The target is the TnpV protein from Coriobacteriia.

Target sequence: MAVLKQPYTGVRGMRYQFMLDNLPEKVAELKASGETESYLEQIETAYRNRISELTPGCMKSCGATPELRSSDLPSFIKKANSAEAMATEIAIKEIIEAM

Starting binder: SLLEKRLSKSDDPKLDMALVKLINALEAAKDPKNGEKVFEIPRDAYYLAGANGNAKELAREAVDELSKLMSEEDAEDLRRRVEAVIN

A model of the two together, with the target as the first chain:
């Protein structure tokens, strides 16, 4: 249950910690093959690409629409922020927390 | 601002999101304790450039606006980092 100190930050750190907690044999395999850094870079790229893929749907779902942008830009910005949070939560579950 | 006017004319939700993130970074930069939020702008510029042929110009304009809110040294570093990503 203790959080282990680890060398990675951001998205890579989130994935590495998830694997330490849930997939320890995968961590050992990556270390044995010397592929840890390359793997975490692939994860970060996939995460960012997934957020980009989700953005249009999340914008629409949260109400950050062209109509709102035209009529109430400050409200549009707030809803776009909500859409980013939604896309982030989905990408974390799909990519960072993948078993 | 100029970024807000460009956002109001966009038809691309991915461009809209990138511009919203840049606008939020500009607002955060007004408070000196929020300097770390500027760190993400080169990454946002990369995604902006990939989404739109005019996106490099928008990223440069964001750097110009942010440069007014930081030291000359920090502004030069930011511009260098963004240009490395979009060129």

All structures and outcomes here come from computational prediction, and none has been confirmed by experiment.

## Variant 1: D16R

Binder Asp16, on helix 2, forms a salt bridge with target Arg69 and rests against Phe76. With arginine here, computed binding goes down. The binder can no longer be placed reliably, probably because an attractive charge pair has become two repelling positive charges.

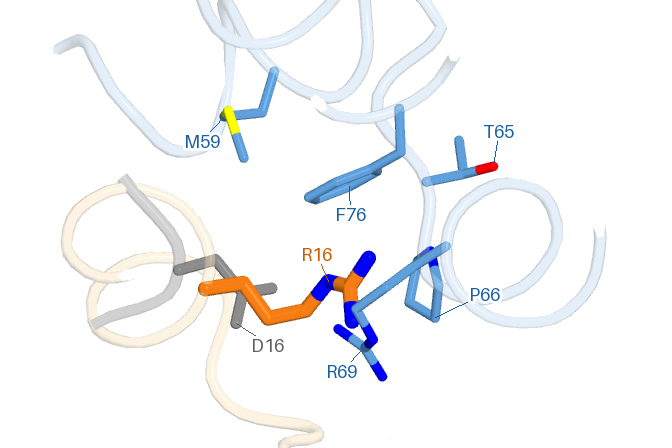
D16R overlaid on the earlier pose, with the old side chain gray, the new one orange and target residues, including Arg69 and Phe76, blue. In every panel, a dashed line is a polar contact in that particular model; the description keeps to bonds found in a majority of the models.

## Variant 2: M17Y

Met17, also on helix 2, nestles among target Thr55, Met59, Ala80, Ala83 and Glu84. Tyrosine is inferior to the start by the score. No dependable arrangement emerges, suggesting that a rigid ring cannot fit where flexible methionine does.

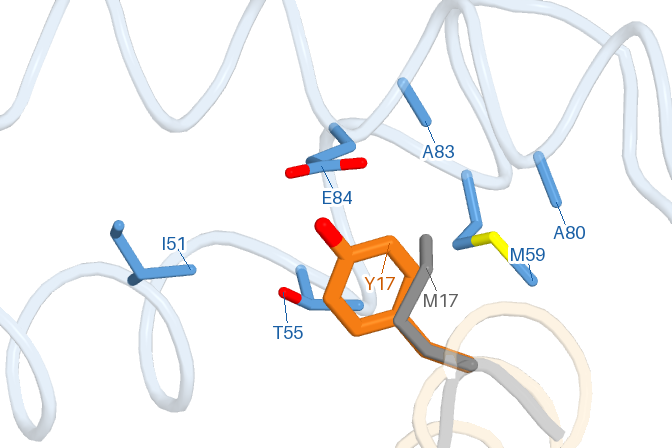
M17Y among target Thr55, Met59, Ala80, Ala83 and Glu84.

## Variant 3: L7H, P13L, V20R

Leu7 on helix 1 touches target Arg69, Leu73 and Phe76. On helix 2, Pro13 meets target Pro56, and Val20 covers target Ile77 and Ala80. Computed binding falls, and the docking becomes uncertain. Pushing a charged arginine against a nonpolar patch is a plausible cause, but the three mutations cannot be separated.

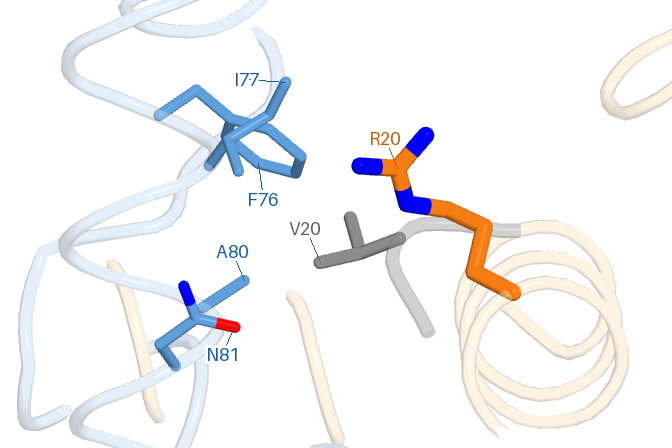
V20R overlaid on the earlier pose, near target Phe76, Ile77, Ala80 and Asn81.

## Variant 4: E4Q

Glu4 on helix 1 lies against target Leu73, and glutamine keeps its shape while removing its charge. The variant is inferior by the score and has no well-defined placement. The charge may matter, though the leucine contact does not explain why.

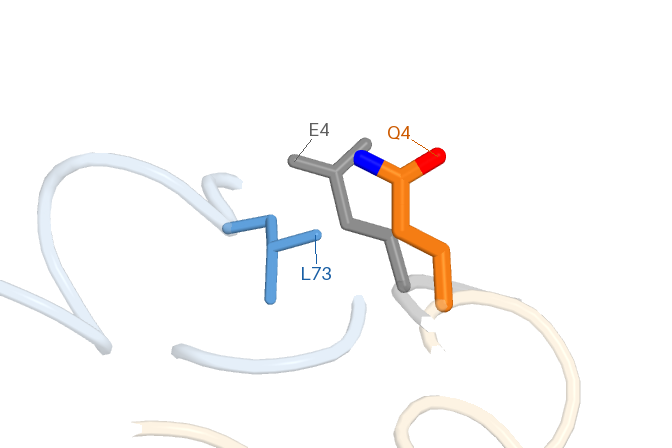
E4Q beside target Leu73.

## Variant 5: P13W

Binder Pro13, which sits against target Pro56, now changes alone. Computed binding drops below that of the start. The prediction settles on no clear complex, perhaps because tryptophan is too bulky for this close approach.

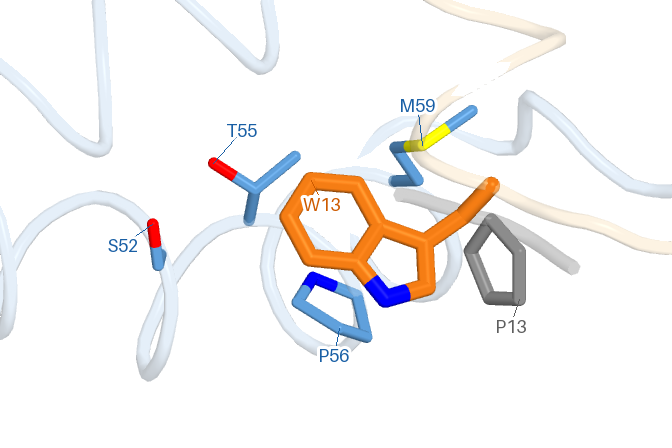
P13W with target Ser52, Thr55, Pro56 and Met59.

## Variant 6: M17G

This mutation removes the binder side chain that reaches between target Met59 and Ala83. By the score, glycine is inferior, and the binder's position is unresolved. It probably leaves a cavity and loosens helix 2. Taken with the tyrosine result, this suggests a site that needs filling without crowding.

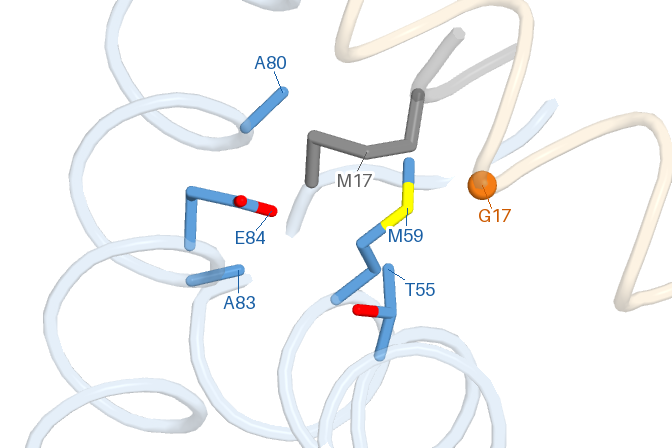
M17G amid target Thr55, Met59, Ala80, Ala83 and Glu84.

## Variant 7: L7M

Binder Leu7 has a backbone hydrogen bond to target Arg69 and leans on Arg69, Leu73 and Phe76. Computed binding is essentially unchanged with methionine, so the start remains the running best. All these contacts persist, and either nonpolar side chain seems adequate.

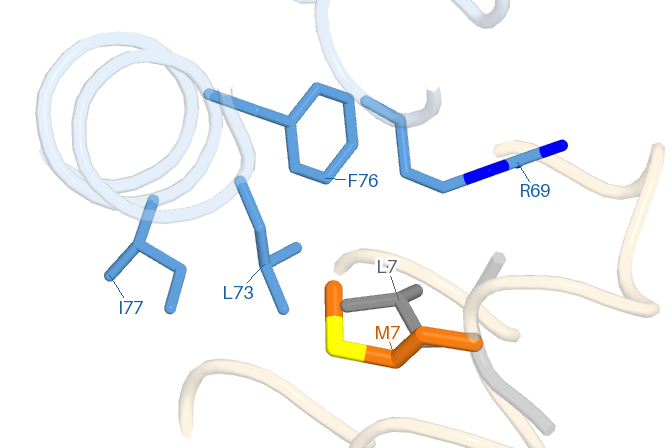
L7M near target Arg69, Leu73, Phe76 and Ile77.

## Variant 8: A51K

Ala51 sits in a binder loop and has no persistent contact with the target. Computed binding goes up sharply, and A51K is carried forward in the running best. Lys51 finds no steady partner either, while binder Lys21 stops packing against target Glu84. The contacts do not explain the gain, though longer-range electrostatics or a change in loop shape might.

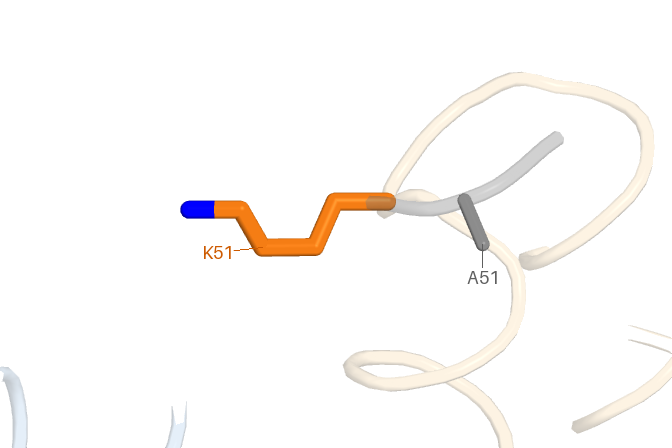
A51K with the old binder overlaid on the new pose and no target residue close enough to draw.

## Variant 9: K14R, R43V, L48M

Lys14 on helix 2 hydrogen-bonds to target Ser52 and touches Pro56. On helix 3, Arg43 lies near the like-charged target Arg48, and Leu48 meets target Ser52. The combination is superior by the score, so all three mutations join the running best.

Arg14 rests on target Ser52 and Pro56 without the hydrogen bond, Val43 just grazes target Arg48, and Met48 reaches target Ser52 and Thr55. Relief of charge repulsion is a reasonable guess, but no mutation is isolated here.

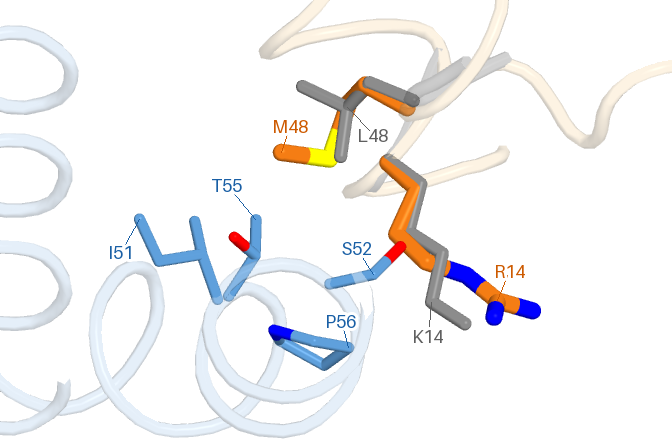
K14R and L48M with target Ile51, Ser52, Thr55 and Pro56.

## Variant 10: L15I, V38I, S67A

Leu15, Val38 and Ser67 lie on binder helices 2, 3 and 4, and none consistently touches the target. Computed binding goes down. The replacements make no lasting contacts either, so the cause may lie in the binder's own packing.

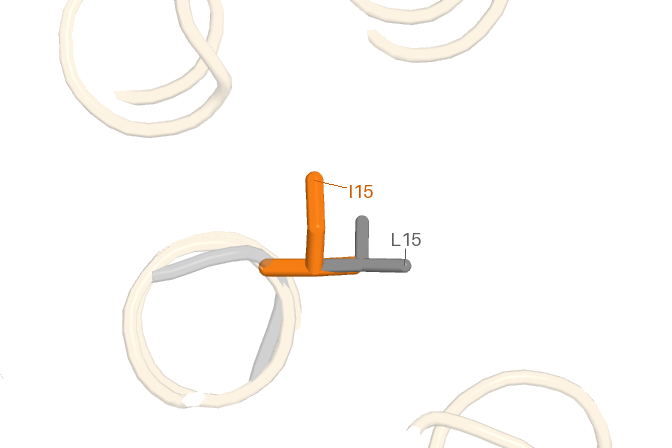
L15I, with no target residue near enough to show.

## Variant 11: S8V, V43S, Y47T

Ser8 on helix 1 brushes target Arg69. On helix 3, Val43 skims target Arg48, while Tyr47 packs against it. This variant is far inferior by the score.

Val8 still brushes target Arg69, but Ser43 and Thr47 have no steady contacts. The binder shifts, losing the salt bridge from its Asp44 to target Arg48, along with the packing of Leu7 on target Arg69 and Met48 on target Ser52. Loss of the tyrosine ring could be responsible, although it is not tested alone.

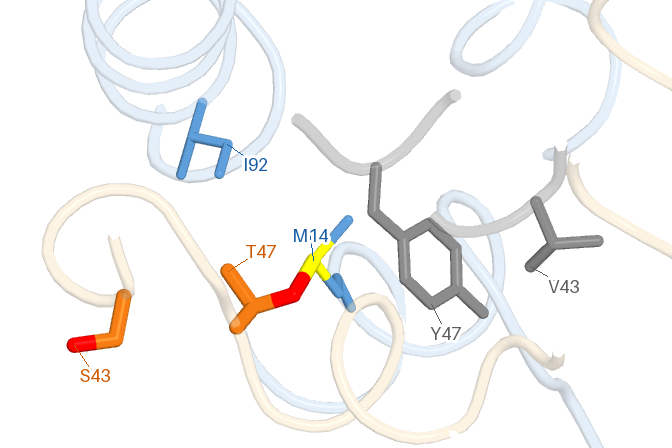
Y47T and V43S with target Met14 and Ile92, the old binder overlaid on the new pose.

## Variant 12: M48K

Binder Met48 lies against target Ser52 and Thr55. Lysine sends computed binding steeply down and leaves no trustworthy docking. A positive charge is probably costly to bury here, especially with target Arg48 in the neighborhood.

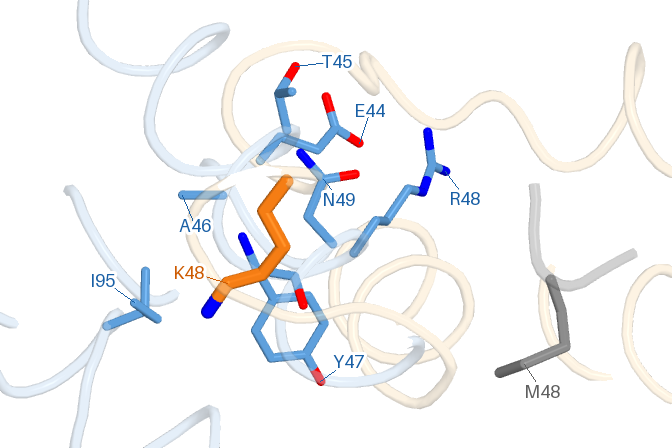
M48K overlaid on the earlier pose, with target residues including Glu44, Thr45, Arg48 and Asn49.

## Variant 13: E4W

Binder Glu4, in contact with target Leu73, becomes a large aromatic residue. The result is much inferior to the running best by the score. Trp4 has no stable partner, and the binder moves, so that Leu7 no longer packs against target Arg69, Leu73 or Phe76. New contacts from binder Ser8 and Asp16 to target Arg69 apparently cannot make up for the displacement.

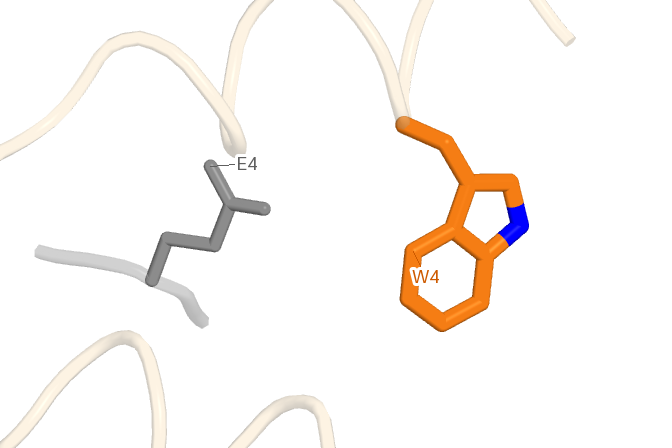
E4W with the old binder overlaid on the new pose and no target residue within drawing range.

## Variant 14: K21H

Lys21 on helix 2 touches target Glu84 and forms a salt bridge with it. Computed binding rises, and K21H enters the running best. His21 packs against the same glutamate and hydrogen-bonds to it.

Elsewhere, binder Val43 gains packing on target Arg48 and Tyr47 on target Asn49, while Glu40 approaches the like-charged target Glu44. Binder Glu4 eases off target Leu73, and Met48 leaves target Ser52 and Thr55. The shorter histidine may let the helices settle more favorably.

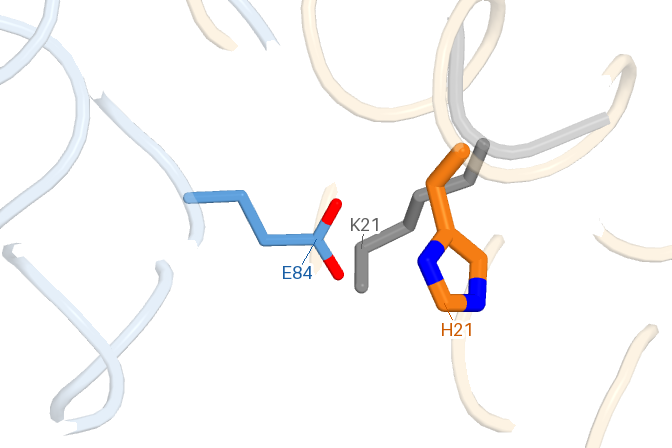
K21H next to target Glu84.

## Variant 15: E4I, M17W, H21R

Binder Glu4 now only grazes target Leu73, Met17 contacts target Thr55, Met59, Ala83 and Glu84, and His21 bonds to that glutamate. Changing all three lowers computed binding greatly, with no convincing complex predicted. Crowding by Trp17 would agree with M17Y, but the other mutations may contribute.

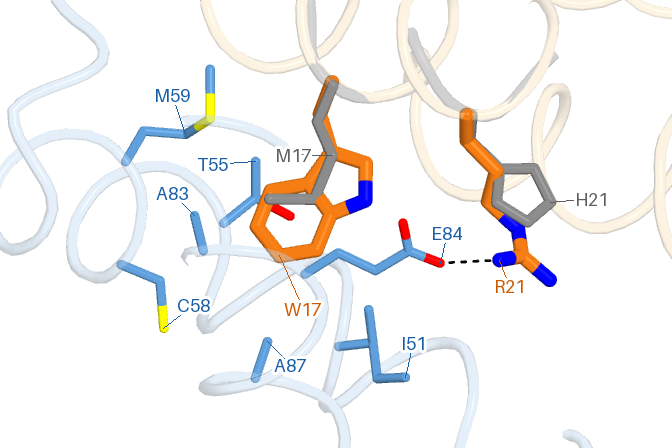
M17W and H21R with target residues including Thr55, Met59, Ala83 and Glu84.

## Variant 16: M48L

Binder Met48, now resting on target Glu84, reverts to leucine. The two are about level by the score, and methionine stays. Leu48 makes only glancing contact with target Ile51, Ser52 and Glu84, which suggests that nonpolar character matters more here than exact packing.

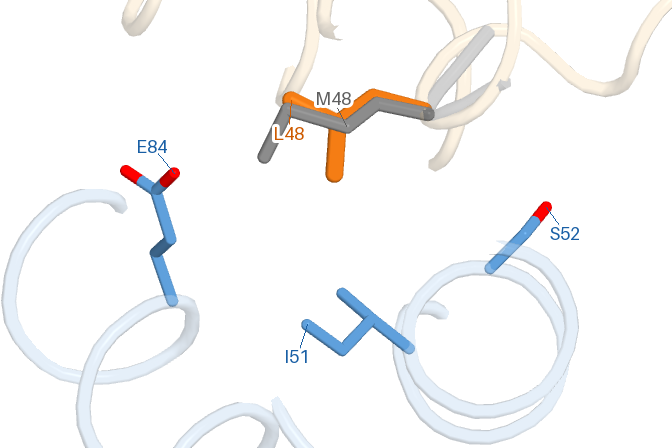
M48L near target Ile51, Ser52 and Glu84.

## Variant 17: R14P

In the running best, Arg14 hydrogen-bonds to both the backbone and side chain of target Ser52 and lies along Thr55 and Pro56. Proline is far inferior by the score. It keeps none of these contacts and, lacking a backbone NH, may also distort helix 2.

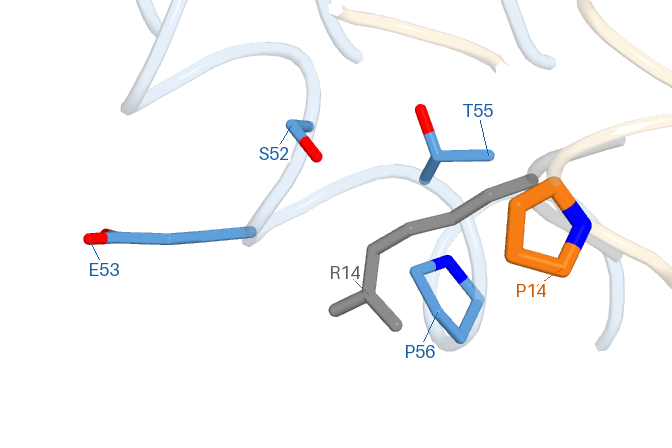
R14P with target Ser52, Glu53, Thr55 and Pro56.

## Variant 18: L7A

Binder Leu7 now covers target Leu73, Phe76 and Ile77 and retains its backbone hydrogen bond to Arg69. Computed binding holds roughly steady with alanine, and leucine is kept. Ala7 preserves only the hydrogen bond, while binder Asp11 gains packing on target Pro66 and Asp16 on target Arg69. Either these contacts compensate or the leucine side chain contributes little.

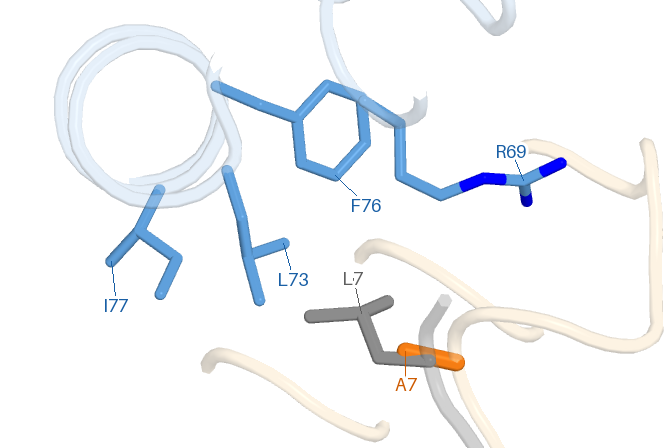
L7A beside target Arg69, Leu73, Phe76 and Ile77.

## The overall best

Variant 14 is the best design, far superior to the start by the score. It carries K14R, K21H, R43V, L48M and A51K.

Final binder: SLLEKRLSKSDDPRLDMALVHLINALEAAKDPKNGEKVFEIPVDAYYMAGKNGNAKELAREAVDELSKLMSEEDAEDLRRRVEAVIN

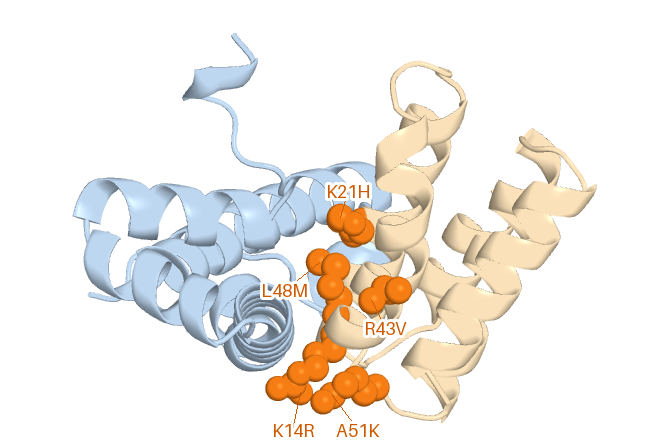
The final complex, with the target pale blue, the binder pale orange and side chains that differ from the start as orange spheres.

## What this target wants

The predictions favor an interface centered on binder helix 2. Its nonpolar part has compact Pro13 against target Pro56 and Met59, flexible Met17 between target Met59 and Ala83, and Val20 over target Ile77 and Ala80. Around these, the favored side chains are polar: Arg14 bonds to target Ser52, His21 to target Glu84 and Asn24 to target Asn81. Target Arg69 is held by the binder's acidic Asp11 and Asp16 and by backbone hydrogen bonds from positions 7 and 10, and position 7 tolerates leucine, methionine or alanine.

On helix 3, the preferred design surrounds target Arg48 with neutral Val43, acidic Asp44 and aromatic Tyr47, and keeps methionine or leucine at binder position 48. Lysine is favored at loop position 51. It hydrogen-bonds to target Asn49 in the final model, although its benefit appears before that bond does.

The predictions argue against positive charge at binder positions 16 and 48, bulky rings at 13 and 17, glycine at 17 and proline at 14. They also favor keeping Glu4, modest as its contact looks.